# Mutating a nanobody against a cupin domain

The target is a cupin type-2 domain-containing protein: MAIPHVTPGQAIDIRPSADDPDGARTVALFKSRDLEVMRLVLTAGKALPPHKVAHEITIQCISGALAVTTDAGRHQLQAGQLLYLDREAVHDVLALEDAMALVTVVLP

The starting binder is a 114-residue nanobody: QVQLVETGGGLVQPGGSLRLSCTASGFTIRNYAMTWYRQAPGKQRELVAVIAKDPSKTNYTDSVRGRFTISRDNTKNMVYLQMNSLKPEDTAVYYCNVHTTNSWGQGTQVTVSS

Here is the predicted structure of the unmutated complex.
Amino acid sequence: MAIPHVTPGQAIDIRPSADDPDGARTVALFKSRDLEVMRLVLTAGKALPPHKVAHEITIQCISGALAVTTDAGRHQLQAGQLLYLDREAVHDVLALEDAMALVTVVLP
Amino acid sequence: QVQLVETGGGLVQPGGSLRLSCTASGFTIRNYAMTWYRQAPGKQRELVAVIAKDPSKTNYTDSVRGRFTISRDNTKNMVYLQMNSLKPEDTAVYYCNVHTTNSWGQGTQVTVSS
């Protein structure tokens, strides 16, 4: 499900809410002309398969820990850390702990 | 330089047990989640177990849950995999990993055969 655009300057709460009947899930938070931002939620042991994104992205670990694997190397991204991937980088993601991350995609 | 050295593999009969050790050098494991993987002949490497920085937080692939136990000793800079009730399908080379380097160690061979 796509989330509608957020008004510029409007704060978004990225935390799971007590009122969310399905608990925390991966969702798109907003998409603007130049940016798409999503909240990624993975339980420990879950992986996203290797894939490629045409654009530069950042992955900011908010809680838990993620293993991010690219052709250039492997990185354990922990809460409070951010990783930047260049255009066309093939990467996969594995949750090493129950994890939440903020993923920002720079659009053309 | 980050190094992880796996030991403790061997030949064991079905139903037997082995304890694998992973010795880390060049960094302290205290601040990292640690993992065990395995690779059977002709198969891709697969995740077996994960232990968080908090040693009480662990996870396992379904095929080993209840039989394998991952643990860590941060003061000795070591990670362990206790493998009980071993089956022929557990036959593989076992690797530990920290996901901060792009290389794998030599691994340790576990062979479960009568």

The site includes a target strand carrying R74, H75, Q76 and Q78, nearby nonpolar residues A65, A67, L94 and L96, and loop residues such as A44 and E97. All three binder CDRs and part of the framework touch it. Numbering is sequential along each chain and follows no antibody scheme.

Every effect described here comes from comparing predicted interfaces, so structures and outcomes alike are computed, not measured. Each candidate is built from the parent sequence, meaning the best design so far, and judged against it.

## 1. T35F, V50L and N97D

The binder with these mutations is predicted to bind less avidly than the parent sequence. Binder V50 rests against target L96, which binder T35 also grazes, while binder N97 brushes target R74. Larger side chains may crowd L96, but the candidate has no reliable pose to confirm this.

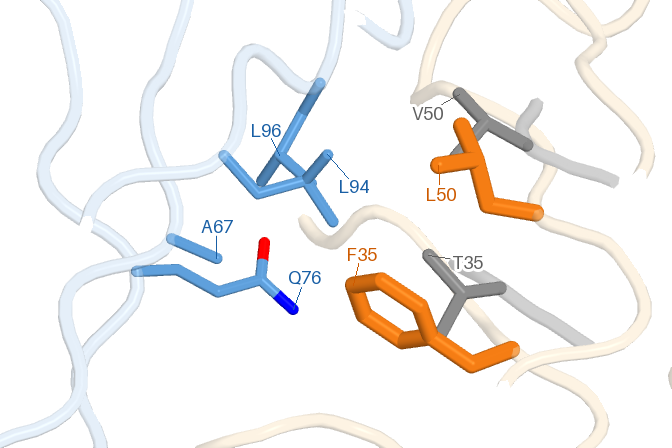
T35F and V50L near target L94 and L96, with old side chains gray, new ones orange and target residues blue. The close-ups each come from a single predicted structure, whose polar contacts are dashed; the description keeps to bonds found in a majority of the models.

## 2. N97Y and N102K

Note that this pair greatly weakens predicted affinity. Binder N97 lies at the edge of target R74, and binder N102 sits against target G73. Lysine near an arginine could be repelled, though the new contacts are uncertain and neither mutation is tested alone.

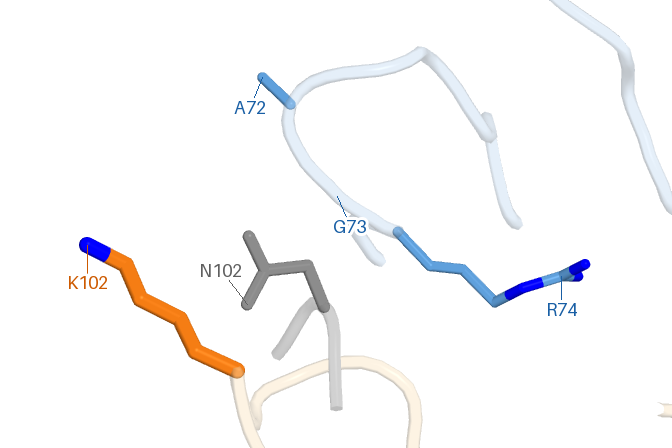
N102K beside target A72, G73 and R74.

## 3. T100Q

What T100Q does, basically, is leave predicted binding about as it was. This CDR3 threonine only skims target R74 and Q76, whereas the longer glutamine hydrogen-bonds to the Q76 backbone. Meanwhile, binder K53 loses its salt bridge to target E97, perhaps offsetting the gain. The parent sequence stays.

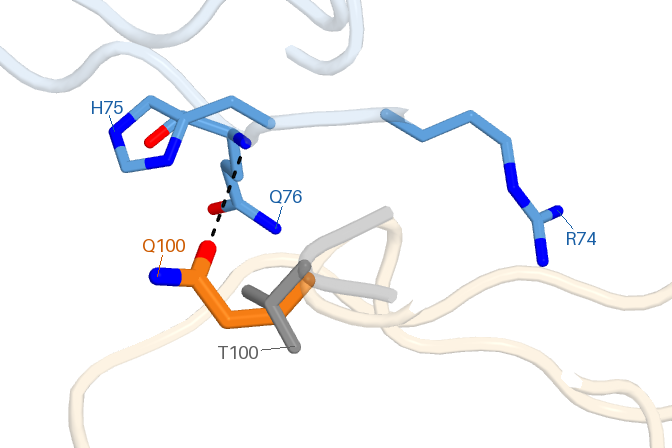
T100Q alongside target R74, H75 and Q76.

## 4. Y32K and V98P

With Y32K and V98P in place, the binder is expected to fall far short of the parent sequence. Both positions normally engage target Q76, Y32 through packing and V98 through a backbone hydrogen bond. No dependable pose emerges. Losing the aromatic ring could matter, as could proline's constrained backbone.

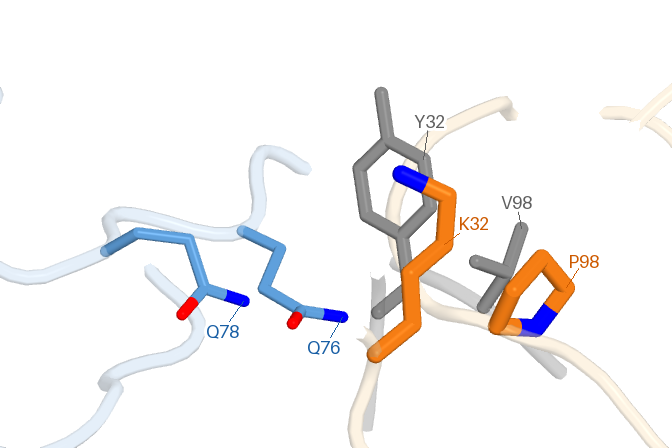
Y32K and V98P near target Q76 and Q78.

## 5. Y32N, K57R and T101V

These mutations make predicted binding weaker. In the parent sequence, Y32 leans on target Q76, T101 has a backbone hydrogen bond with target R74, and K57 makes no consistent contact. Removing the tyrosine ring is again a possible cause, but the candidate's placement is uncertain.

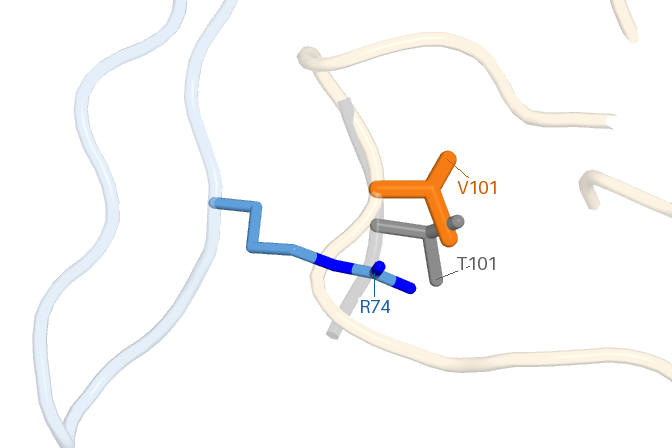
T101V near target R74, with the variant overlaid on the earlier design's pose.

## 6. K53T and T101I

As for K53T with T101I, modelled binding suffers badly. Binder K53, in CDR2, holds target E97 through a salt bridge and a backbone hydrogen bond. Threonine removes the charge, while isoleucine at 101 adds nonpolar bulk near target R74. Without a trustworthy pose, either remains suspect.

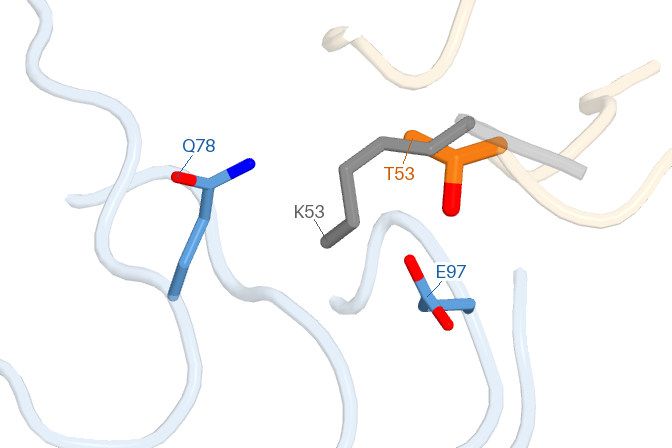
K53T near target Q78 and E97.

## 7. N31V, K53V and N102D

This candidate is expected to bind far less avidly than the parent sequence. The original residues contact target Q78, E97 and G73 respectively, so every CDR is altered at the interface. The new contacts cannot be assigned, and the loss cannot be traced to one mutation.

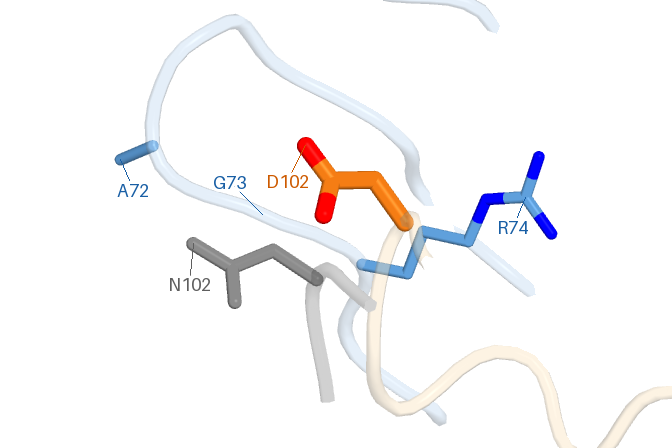
N102D beside target A72, G73 and R74.

## 8. H99E

Note that H99E sharply weakens predicted affinity. Binder H99 lies against target A67 and pairs its backbone with target H75 and Q76. The glutamate variant cannot be placed reliably. In this sequence, putting a charge against a partly nonpolar surface may cost more than it returns.

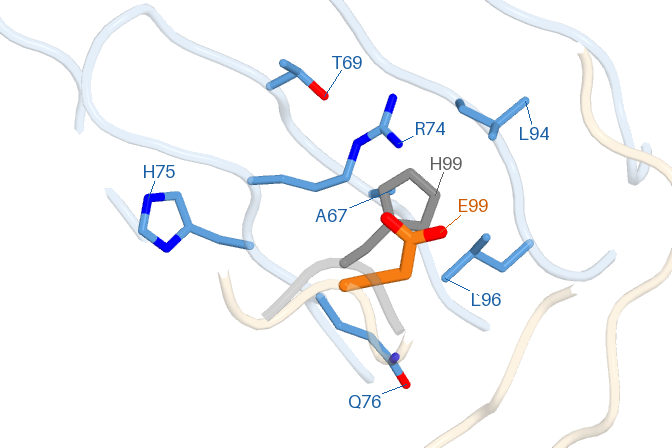
H99E among target A67, R74, H75, Q76 and L96.

## 9. T101G

What T101G does is leave computed binding roughly unchanged. Threonine has a backbone hydrogen bond with target R74, and glycine pairs backbone to backbone with the same residue, suggesting the side chain is dispensable. Binder N97 gains a hydrogen bond to R74, while binder K53 loses its salt bridge. The parent sequence is retained.

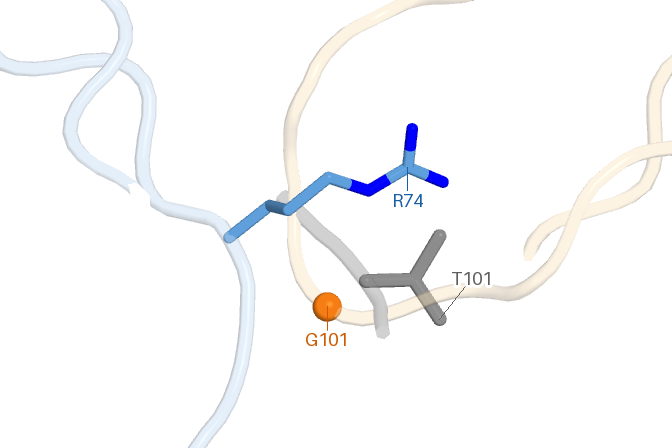
T101G next to target R74.

## 10. A33Y

With A33Y in place, the binder is predicted to outbind the parent sequence. This CDR1 alanine touches target L96 and has a backbone hydrogen bond with target Q76. Tyrosine keeps these, spreads across target A65, Q76, Q78 and E97, and hydrogen-bonds to E97. A broad ring with a polar tip seems to suit this mixed surface.

Binder A52 and K53 give up their contacts with target E97, and K53 settles against target Q78. Binder N97 also gains a hydrogen bond to target R74. A33Y is carried forward.

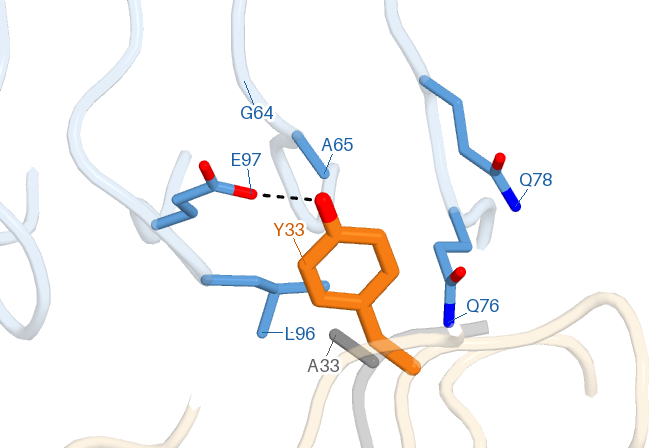
A33Y among target A65, Q76, Q78, L96 and E97.

## 11. Y32N, H99N and S103D

Together, these mutations make predicted binding much weaker. They remove the rings that binder Y32 and H99 lay against target Q76 and A67, while binder S103 only grazes target R74 in the parent sequence. Lost packing is plausible, although no convincing pose shows it.

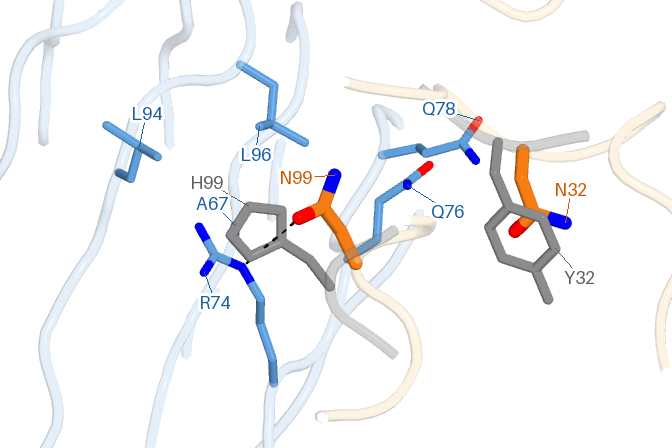
H99N and Y32N near target A67, R74, Q76 and Q78.

## 12. Y33T and H99T

In the case of Y33T with H99T, computed binding suffers severely. Threonine is probably too short to reproduce either the reach of binder Y33 across target A65, L96 and E97 or the fit of binder H99 against target A67. The candidate's own contacts are unresolved.

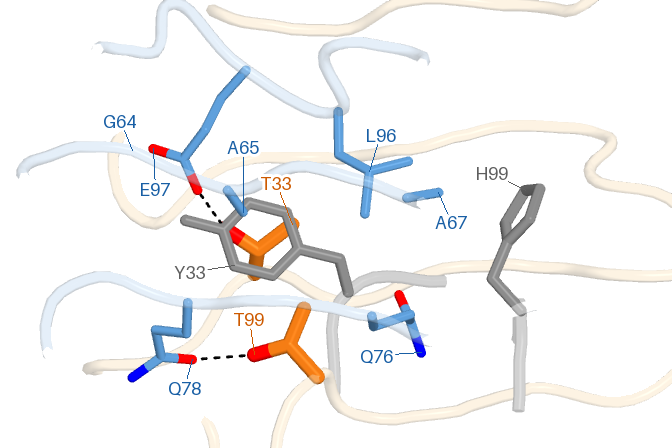
Y33T and H99T near target A65, A67, Q76, L96 and E97.

## 13. T35S and N59G

The binder with T35S and N59G is predicted to bind much less avidly than the parent sequence. Binder T35 brushes target L96, and binder N59 rests on target A44. Trimming them may remove packing or loosen CDR2, but no reliable pose emerges, and such modest contacts hardly explain so large a loss.

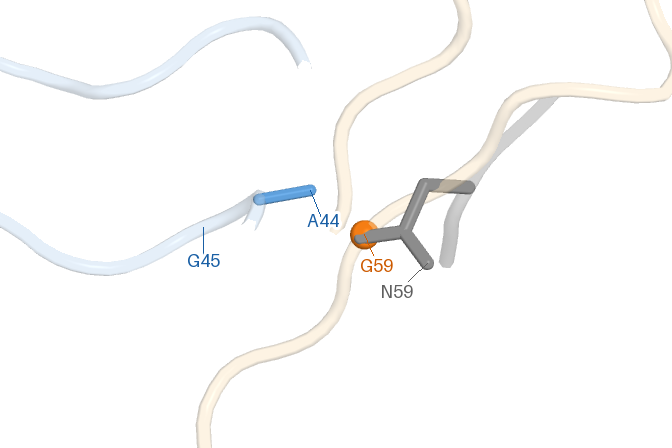
N59G beside target A44 and G45.

## 14. N59Y, H99E and T100Q

Note that this combination improves predicted affinity. Binder Y59 extends the old contact with target A44 to G45. Binder E99 replaces histidine's hydrogen bond to target R74 with a salt bridge, packs against target A67, R74 and L96, and keeps backbone pairing with Q76, though not H75. Binder Q100 hydrogen-bonds to the Q76 backbone. Target R74 also trades hydrogen bonds with binder N97 and N102 for bonds with Y37 and T101.

Context evidently matters: in the starting sequence, H99E alone is strongly unfavorable and T100Q is neutral. Y33 or the accompanying mutations may help glutamate settle, but no single change can take the credit. All three enter the parent sequence.

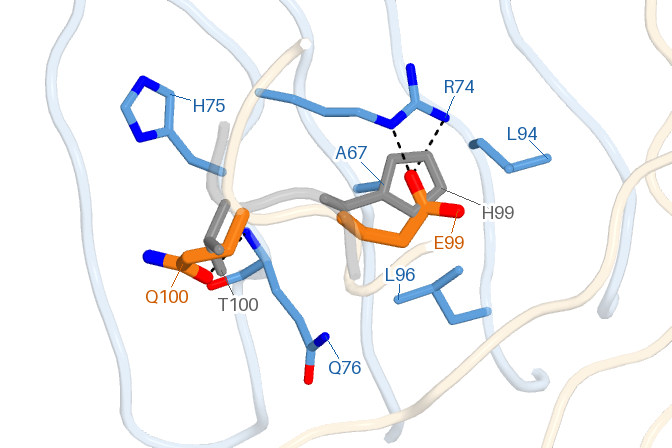
H99E and T100Q among target A67, R74, Q76 and L96.

## 15. V98N and T101G

What this pair does is boost predicted binding. Binder position 98 keeps its backbone hydrogen bond with target Q76, and 101 stays paired with the backbone of target R74, so the contacts do not explain the gain. Asparagine and glycine may accommodate the CDR3 shape more easily than the branched residues they replace. Both are kept.

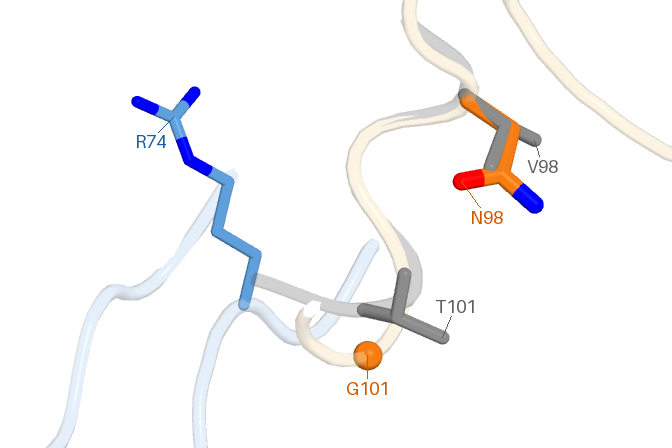
T101G and V98N near target R74.

## 16. G101F

With G101F in place, the binder is expected to underperform the parent sequence. Glycine's backbone pairing with target R74 gives way to a glancing contact. Phenylalanine's bulk or more restricted backbone probably disturbs that alignment, and glycine stays.

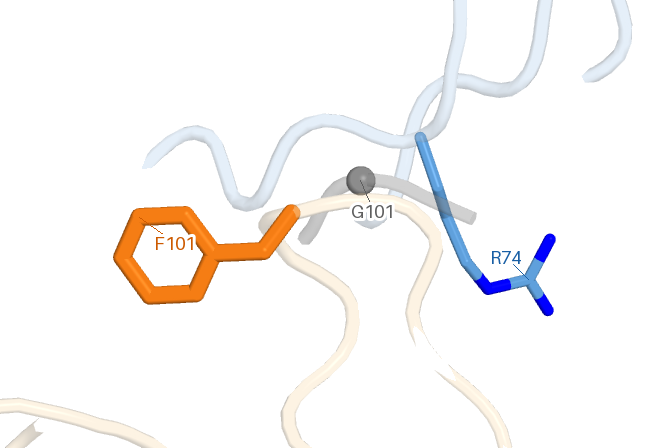
G101F next to target R74.

## What this target wants from a binder

The best design carries A33Y, N59Y, V98N, H99E, T100Q and T101G, and is predicted to bind far better than the starting nanobody, with a confidently modelled interface.

Its sequence is: QVQLVETGGGLVQPGGSLRLSCTASGFTIRNYYMTWYRQAPGKQRELVAVIAKDPSKTYYTDSVRGRFTISRDNTKNMVYLQMNSLKPEDTAVYYCNNEQGNSWGQGTQVTVSS

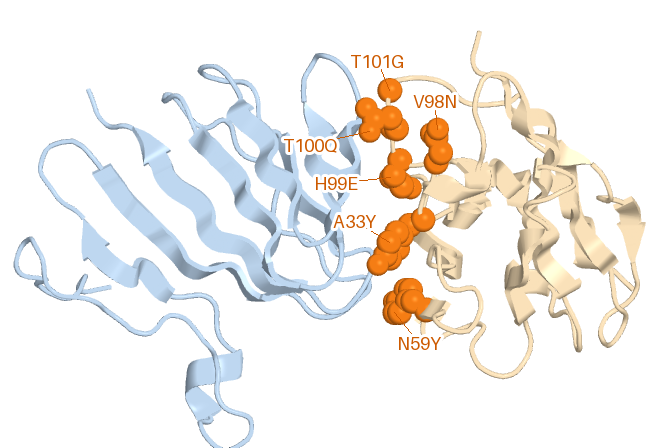
The final complex, with the target pale blue, the binder pale orange and side chains that differ from the start as orange spheres.

The predictions favor a CDR3 that hydrogen-bonds along the target strand from R74 to Q76. In the best design, binder N98, Q100 and a small, flexible G101 follow this strand, while E99 meets the charge of target R74. That glutamate is favored only in combination with other changes. Framework Y37 and W104 also engage R74.

The clearest single gain is tyrosine at binder 33, which covers the surface around target A65 and L96 and bonds to E97. Supporting contacts come from aromatic binder Y32 and Y59, nonpolar L47 and V50 against target L94 and L96, and binder N31 and K53 at target Q78.

The predictions disfavor phenylalanine at 101. They also argue against replacing Y32 or K53, resizing T35, shrinking 33 or 59, placing proline at 98, using asparagine or threonine at 99, or adding charge at 102, although those warnings rest on combined mutations.